# An antibody against the helix and loops of an HxlR-type protein

An arginine projects from a target helix, one turn from a glutamate and next door to an isoleucine, putting both charges and a greasy patch side by side. The target is an actinomycete HTH hxlR-type domain-containing protein, and the binder is an antibody Fv.

Target sequence: MRTEARPGSGVGTSTTSATASGPGRRTTTARMSFPSCPLEPKPLYYPSGSSYPEVRNGQRGEQMPTSTAAQRRDREKQRYDAYLAECPARQLLDRISDKWVSLVLNALADGPLRYAELARIIAGVSPKMLTQTLRGLERDGLIERRITAAVPVRVDYELTELGRSLGPVMAAIKGWAEARMDDVLAARHEYDQRR

Starting antibody: VH: QVQLQQWGAGLLKPSETLSLTCAVYGVSVSRHFLYWIRQPPGKGLEWIGEIYGMISTKYNPSLKSRVTISVDTSKNQFSLKLSSVTAADTAVYYCARDSSSLSSSDSFAMDIWGQGTMVTVSS VL: DIQMTQSPSSLSASVGDRVTITCRASQSISKNLNWYQQKPGKAPKLLIYAASRLQSGVPSRFSGSGSGTDFTLTISSLQPEDFATYYCQQDLDIPLTFGQGTKLEIK

Predicted complex (target, then binder):
Amino acid sequence: MRTEARPGSGVGTSTTSATASGPGRRTTTARMSFPSCPLEPKPLYYPSGSSYPEVRNGQRGEQMPTSTAAQRRDREKQRYDAYLAECPARQLLDRISDKWVSLVLNALADGPLRYAELARIIAGVSPKMLTQTLRGLERDGLIERRITAAVPVRVDYELTELGRSLGPVMAAIKGWAEARMDDVLAARHEYDQRR
Amino acid sequence: QVQLQQWGAGLLKPSETLSLTCAVYGVSVSRHFLYWIRQPPGKGLEWIGEIYGMISTKYNPSLKSRVTISVDTSKNQFSLKLSSVTAADTAVYYCARDSSSLSSSDSFAMDIWGQGTMVTVSS
Amino acid sequence: DIQMTQSPSSLSASVGDRVTITCRASQSISKNLNWYQQKPGKAPKLLIYAASRLQSGVPSRFSGSGSGTDFTLTISSLQPEDFATYYCQQDLDIPLTFGQGTKLEIK
Repeated sequence: MRTEARPGSGVGTSTTSATASGPGRRTTTARMSFPSCPLEPKPLYYPSGSSYPEVRNGQRGEQMPTSTAAQRRDREKQRYDAYLAECPARQLLDRISDKWVSLVLNALADGPLRYAELARIIAGVSPKMLTQTLRGLERDGLIERRITAAVPVRVDYELTELGRSLGPVMAAIKGWAEARMDDVLAARHEYDQRR
Repeated sequence: QVQLQQWGAGLLKPSETLSLTCAVYGVSVSRHFLYWIRQPPGKGLEWIGEIYGMISTKYNPSLKSRVTISVDTSKNQFSLKLSSVTAADTAVYYCARDSSSLSSSDSFAMDIWGQGTMVTVSS
Repeated sequence: DIQMTQSPSSLSASVGDRVTITCRASQSISKNLNWYQQKPGKAPKLLIYAASRLQSGVPSRFSGSGSGTDFTLTISSLQPEDFATYYCQQDLDIPLTFGQGTKLEIK
């Protein structure tokens, strides 16, 4: 009797994700086109010794270099920066680090709100900043506008299913900050005292 | 149907803390701006402050150092504490809710009110 | 703070009269103006919101108008149950503020 070492076939494909008709399948199993982003620096082409090819510096009397060492390091930095800019985790952190983004998402956690309600809940936000924030969140599919026919027209903002799925992440960040920020400030004070 | 029912001690001595509670029926406390308003005998209405869920609390600057508004979502209630009372704090105190979920996009009108609690601060 | 000033402070009128009460804001509040009726010993009751919108259950003889700084409440044909104190209130900015009230009495 075999445990059906059909190991990858039965489950690994949860290619239930593959729902396409016929032979073609949607790329629904495909993640974003970006590779997984390490949170730790990964020295792919960091300033490690792999910065130059073997033929560098015209070693056998051949005059080859059309680029300097500085130009080559600059190109490698540009490549590394582009990789980080496409990292999904970094993209998310860049968005939720925006003060207004996190405040809007938190305010909508319990249900839809009008623009005027958001403006009143979020102290210090300007109309320009709130409008820009809402537009960006809508563009990212994290919120949606619900328009009700009325005089005047009523517009409510609400988290999408995608937006609600971000809730546990935001809660974890908030929870850590509330529990640990005093420890951070103490460490900062101790560090500053060593001078 | 939405109702607000309020209670608390009606007779205080100077320096005591006023404490009132408002129970909300028919809707969640988390879905509305909730208000405390007071009215001294024979005088007009004064907004004390507001609360929206666990997210936002605002107070009248004239009372800010002495006032606390809080919500208990498990009981669907919100409360007012006003510390260090004096005779000037003698008033009828009302809880109320905003109409924002049922009105035009810009209104924060107070469409449902509690029955009121007379609070007297004696000498 | 946005100050709200009502006029008149008191008014005597007969059943059937047309009554007008005015409210002035110290700065523009657009249409963020509400009207309440209060009878002795009772909580205020919302009549008009957003300057001109009639609250559900309020008789059509009540109407509101105005925008910016000047607002009016009109009762087109006064009824016996309309003798009360009337308050305007702005909801544009905190602290939310009320007018001082207008007491409407029967002649």

Every structure here, and every gain, loss or tie, is computed rather than measured. Numbering runs sequentially along each chain, and residues without a heavy-chain or light-chain label belong to the target. Each candidate is built on, and compared with, the best design so far, which I call the template.

## The helix face and the loop before it

We begin with heavy-chain p.Arg31Phe, p.Ile55Val and p.Phe108Tyr. The CDR-H1 arginine rests on Gly111 and hydrogen-bonds to the Pro112 backbone, the CDR-H2 isoleucine meets Ile121, and the CDR-H3 phenylalanine covers Ala116, Glu117 and Arg120. Applied together, these changes yield a much looser predicted binder. No reliable pose emerges, and we cannot single out a culprit.

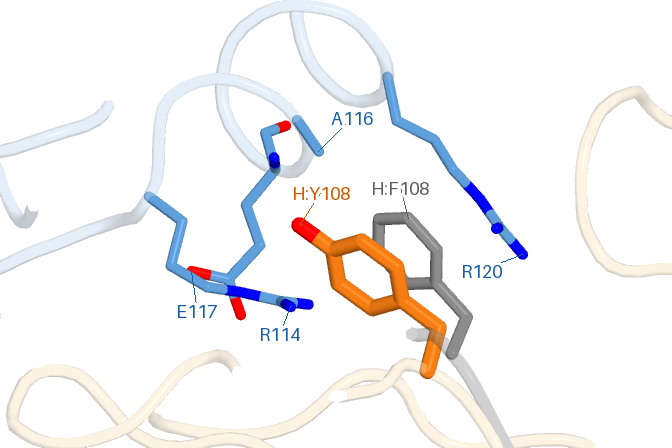
Heavy-chain p.Phe108Tyr is laid onto the template's pose near Ala116, Glu117 and Arg120, with the old side chain gray, the new one orange and target residues blue. Here and below, any dashes link polar atoms that lie close in one sampled model; the discussion ignores those that don't recur across predictions.

Next come heavy-chain p.Ser56Trp, where the serine lies against Ile121, and p.Phe108Glu, at that same helix-covering ring. My summary of the prediction is "worse", and by a lot. The model cannot place the antibody confidently. Trading a ring for a carboxylate beside Glu117 looks costly, though the tryptophan could also crowd the helix.

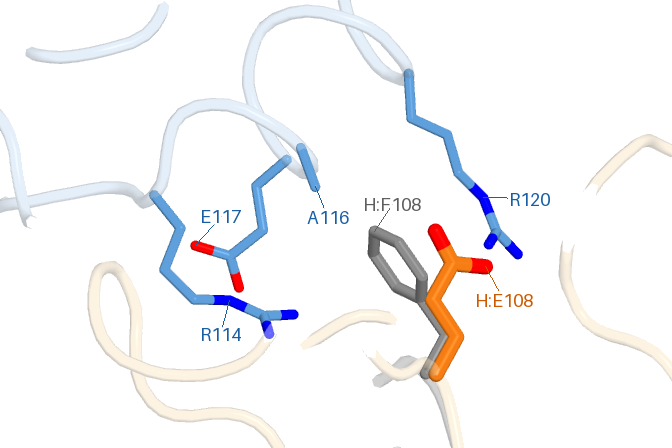
Heavy-chain p.Phe108Glu is laid onto the template's pose near Ala116, Glu117 and Arg120.

In CDR-H3, heavy-chain p.Asp98Arg replaces an acid close to Glu117, while p.Ser100Gln replaces a serine that hydrogen-bonds to Glu117 and, through its backbone, to Arg154. Our model suggests that the pair leaves recognition about unchanged. The arginine forms a salt bridge with Glu117 but approaches Arg114, and the glutamine holds no steady contact, so gains and losses may cancel.

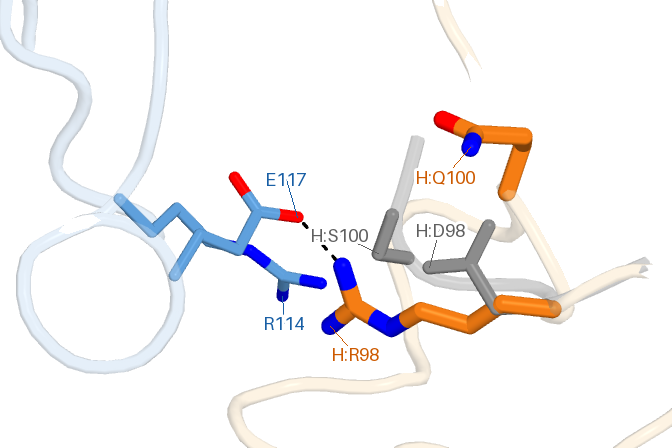
Heavy-chain p.Asp98Arg and p.Ser100Gln are shown with Arg114 and Glu117.

Heavy-chain p.Arg31Met tests the contact with Gly111 and Pro112 on its own. It yields a far looser predicted binder, with no trustworthy pose. Methionine is long but neither charged nor a hydrogen-bond donor, so I infer that this loop, with its backbone carbonyls and Asp110, prefers arginine's polar tip.

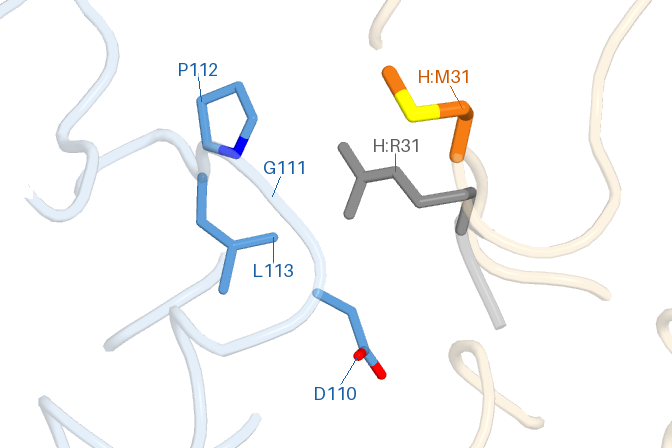
Heavy-chain p.Arg31Met is shown beside the loop from Asp110 to Leu113.

Heavy-chain p.Glu50Gln neutralizes the CDR-H2 salt-bridge partner of Arg120, and p.Ser103Gln lengthens a CDR-H3 residue that grazes Arg154. In a word, the prediction is neutral. The first glutamine only brushes Arg120, and the second skims Ala150 to Pro152. Heavy-chain Arg31 moves its hydrogen bond from Pro112 to Asp110. The salt bridge appears dispensable, at least in this combination.

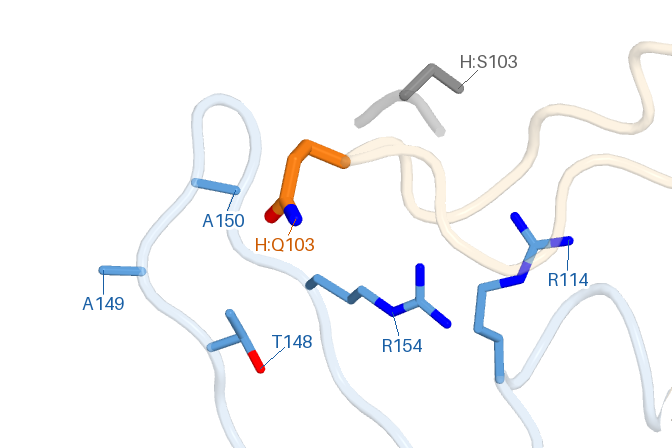
Heavy-chain p.Ser103Gln is shown with Arg114, Ala150 and Arg154.

## CDR-H3 and the neighboring contacts

The following candidate combines heavy-chain p.Ile55Leu, at the Ile121 contact, with p.Ser105Asp, where the serine leans on Arg154 and its backbone bonds to Arg114. Our model suggests that this enhances recognition, and it becomes the template. Leucine reaches Ala107 as well as Ile121, while aspartate keeps the backbone bond but leaves Arg154. Either wider hydrophobic packing or an acid near two arginines could be responsible.

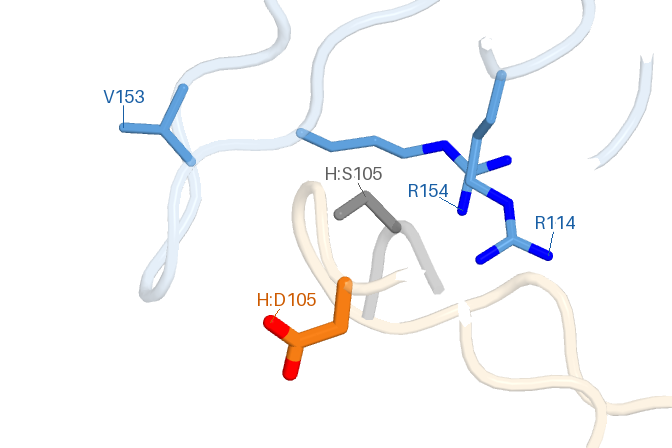
Heavy-chain p.Ser105Asp is shown with Arg114, Val153 and Arg154.

Heavy-chain p.Arg31Gly removes the side chain at Gly111 and Pro112, and p.Tyr52His shrinks a CDR-H2 ring lying on Leu113 and Ile121. The result is a looser predicted binder in a shifted pose. Glycine merely grazes Glu117, and histidine keeps Ile121 but loses Leu113. Both losses plausibly count, although the contacts do not explain why this pair fares less badly than methionine did.

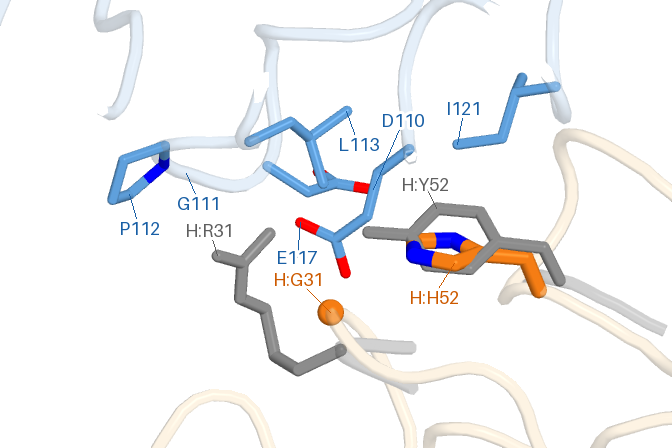
Heavy-chain p.Arg31Gly and p.Tyr52His are shown with Gly111, Pro112, Leu113, Glu117 and Ile121.

Heavy-chain p.Ser104Gly alters a serine that, in the present template, only brushes Arg154. My word for this prediction is "better", and we carry the change forward. The pose shifts, and glycine makes a backbone-to-backbone hydrogen bond with Pro152. Heavy-chain Asp105 now also rests on Pro152, and the heavy-chain Ser101 backbone bonds to Arg154. Glycine's conformational freedom probably lets CDR-H3 settle against this stretch.

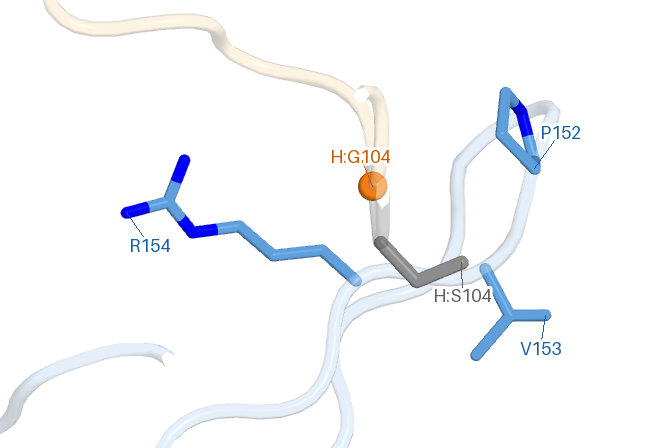
Heavy-chain p.Ser104Gly is shown with Pro152, Val153 and Arg154.

## The light chain and its heavy-chain neighbors

Light-chain p.Ile94Leu changes a CDR-L3 residue with no steady target contact. The model suggests little effect on recognition, so the template stays. Leucine just reaches Arg120, and the heavy-chain Ser103 backbone picks up Arg154. The position is probably too peripheral for this swap to matter.

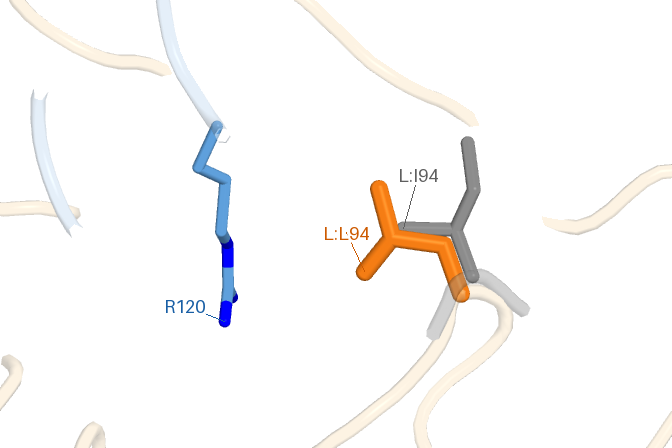
Light-chain p.Ile94Leu is shown with Arg120.

Now take heavy-chain p.Ser103Pro and p.Gly104Ser with light-chain p.Leu96Phe. The serine skims Ala150 to Pro152 and Arg154, the glycine bonds to Pro152, and the CDR-L3 leucine grazes Arg120. Together they yield a looser predicted binder. Phenylalanine does lie against Arg120, but proline only brushes Ala150, and the restored serine's backbone bonds to Arg114 instead of Pro152. I suspect the stiffer loop undoes the fit that glycine allowed.

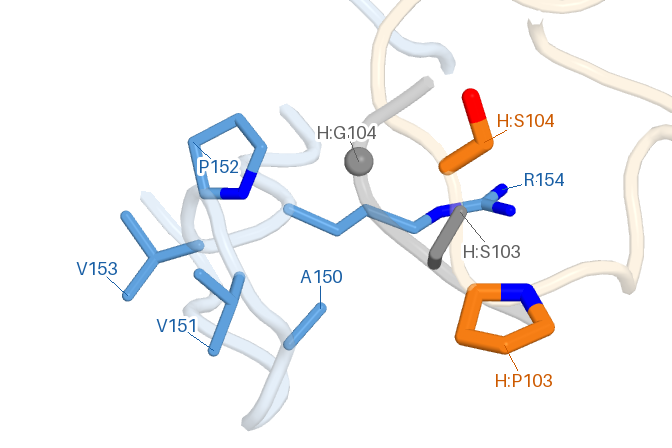
Heavy-chain p.Gly104Ser and p.Ser103Pro are shown with Ala150 to Arg154.

Heavy-chain p.Asp98Leu removes the acid near Glu117, heavy-chain p.Asp106Ser changes a residue grazing Arg114 and Ala116, and light-chain p.Arg53Tyr replaces a CDR-L2 hydrogen-bond donor to the Val151 backbone. I would call the prediction neutral. Leucine sits against Glu117, serine remains marginal, and tyrosine covers Val151 and Pro152. Heavy-chain Arg31 gives up Gly111 and Pro112 for Asp110. New packing may simply offset lost hydrogen bonds.

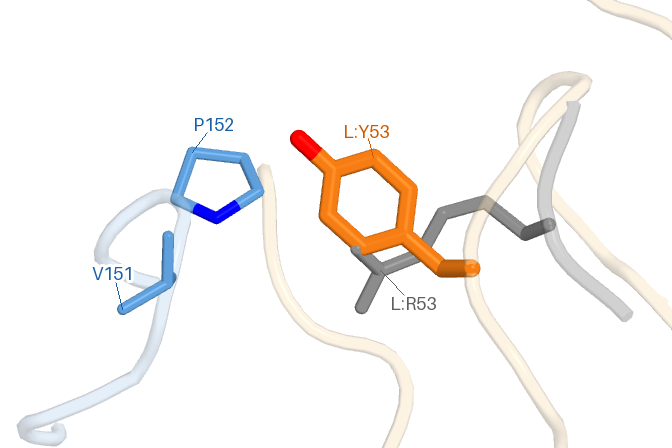
Light-chain p.Arg53Tyr is shown with Val151 and Pro152.

Heavy-chain p.Asp98Leu returns, now with heavy-chain p.Ser56Leu and light-chain p.Leu96Trp. The old residues respectively sit near Glu117, rest on Ile121 and graze Arg120. Our model suggests enhanced recognition, and all three changes enter the template.

Heavy-chain Leu98 packs against Glu117 and light-chain Trp96 against Arg120, which heavy-chain Phe33 releases. Heavy-chain Leu56 makes only glancing contact, while heavy-chain Ser30 and Arg31 settle on Asp110. Relieving charge repulsion and giving Arg120 a broad aromatic face both make sense, but neither change is isolated.

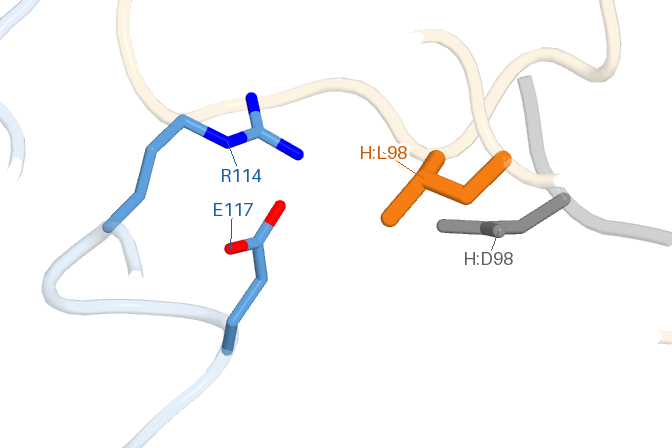
Heavy-chain p.Asp98Leu is shown with Arg114 and Glu117.

## Across the heavy-chain loops

Heavy-chain p.Ser30Lys, p.Phe33Asp and p.Asp105Ile alter three contacts. The serine touches Asp110, the phenylalanine covers Glu117 and Ile121, and the aspartate now hydrogen-bonds to the backbone of Tyr115 and Ala116. This yields a far looser predicted binder that cannot be placed with confidence. An acid facing Glu117 and an isoleucine unable to accept hydrogen bonds are both plausible liabilities.

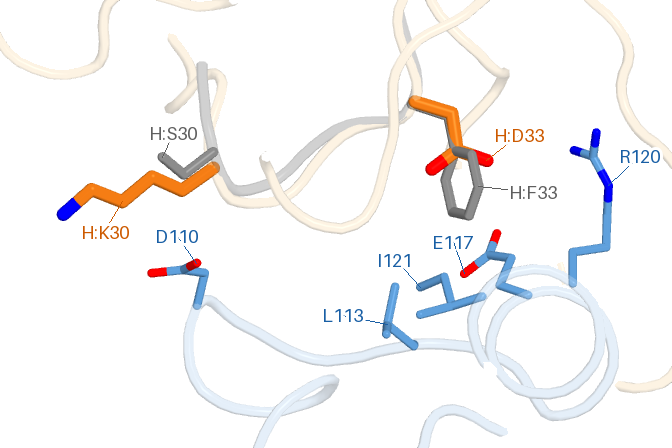
Heavy-chain p.Phe33Asp and p.Ser30Lys are laid onto the template's pose near Asp110, Glu117 and Ile121.

Another candidate carries heavy-chain p.Tyr35Phe, at a position without steady contact, p.Glu50Lys, at the Arg120 salt bridge, and p.Leu55Ile, where leucine spans Asn106, Ala107 and Ile121. The prediction, in short, is much worse, with no dependable pose. Glutamine was tolerated opposite Arg120, so I suspect repulsion from lysine more than the missing bridge, though the other changes may contribute.

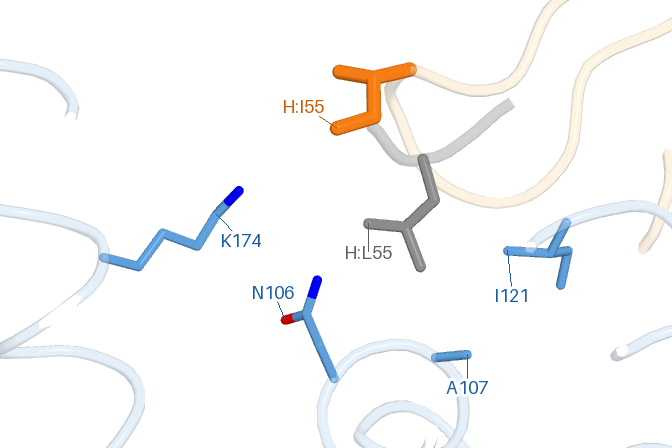
Heavy-chain p.Leu55Ile is laid onto the template's pose near Asn106, Ala107 and Ile121.

With heavy-chain p.Arg31Tyr, p.Phe33His and p.Ser101Gln, we replace the arginine bonded to the Asp110 backbone, the ring on Glu117 and Ile121, and a serine grazing Arg154. The model suggests that recognition is severely hindered, and it offers no convincing pose. Losing the arginine may be enough, as with methionine, but the more polar histidine could also suit Ile121 poorly.

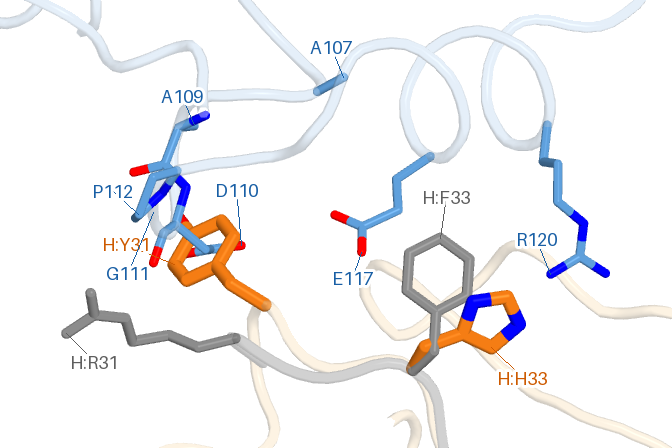
Heavy-chain p.Arg31Tyr and p.Phe33His are laid onto the template's pose near Asp110, Pro112 and Glu117.

Heavy-chain p.Leu56Ser, p.Gly104Ser and p.Asp105Ser restore three starting serines. The leucine skims Arg120 and Ile121, the glycine's backbone bonds to Arg114, Pro152 and Val153, and the aspartate holds Tyr115 and Ala116. The reversions yield a looser predicted binder. Heavy-chain Ser56 regains Ile121, but heavy-chain Ser104 keeps only the Arg114 bond and heavy-chain Ser105 scarcely makes contact. The thinner CDR-H3 hydrogen-bond network is the likely cost.

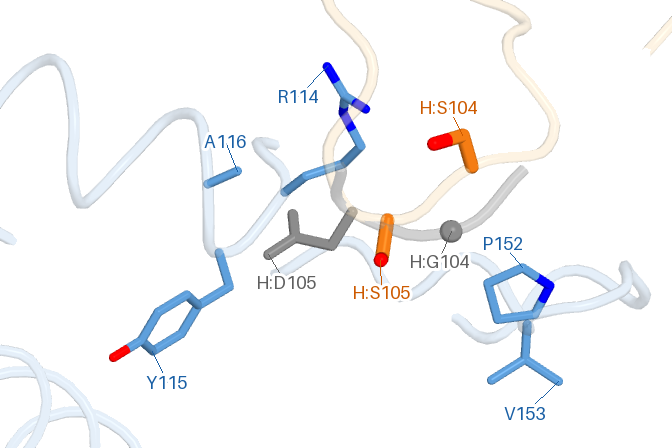
Heavy-chain p.Asp105Ser and p.Gly104Ser are shown with Arg114, Tyr115, Ala116, Pro152 and Val153.

## The assembled interface

The best design carries heavy-chain p.Ile55Leu, p.Ser56Leu, p.Asp98Leu, p.Ser104Gly and p.Ser105Asp, plus light-chain p.Leu96Trp. Its predicted binding is far better than that of the starting antibody, and its interface is modelled with confidence.

Final antibody: VH: QVQLQQWGAGLLKPSETLSLTCAVYGVSVSRHFLYWIRQPPGKGLEWIGEIYGMLLTKYNPSLKSRVTISVDTSKNQFSLKLSSVTAADTAVYYCARLSSSLSGDDSFAMDIWGQGTMVTVSS VL: DIQMTQSPSSLSASVGDRVTITCRASQSISKNLNWYQQKPGKAPKLLIYAASRLQSGVPSRFSGSGSGTDFTLTISSLQPEDFATYYCQQDLDIPWTFGQGTKLEIK

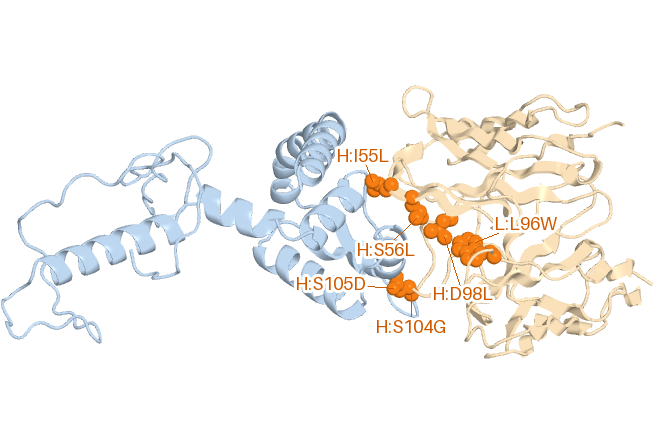
The whole final complex shows the target in pale blue and the antibody in pale orange, with side chains that differ from the start as orange spheres.

Over the helical surface, the predictions favor aromatic and aliphatic cover. Heavy-chain Phe33, Tyr52, Leu55, Leu98 and Phe108 spread across the patch around Glu117 and Ile121, while light-chain Trp96 and heavy-chain Glu50 attend to Arg120.

The loops call for hydrogen bonds. Here the predictions favor arginine at heavy-chain 31 beside Asp110, glycine at heavy-chain 104 against the Pro152 and Val153 backbone, and aspartate at heavy-chain 105 against Tyr115 and Ala116. Only the arginine and glycine are supported by single changes.

The predictions argue against replacing either of those two. With less certainty, they also discourage stiffening the CDR-H3 tip, swapping the rings near Glu117 for acids, or pointing a positive charge at Arg120.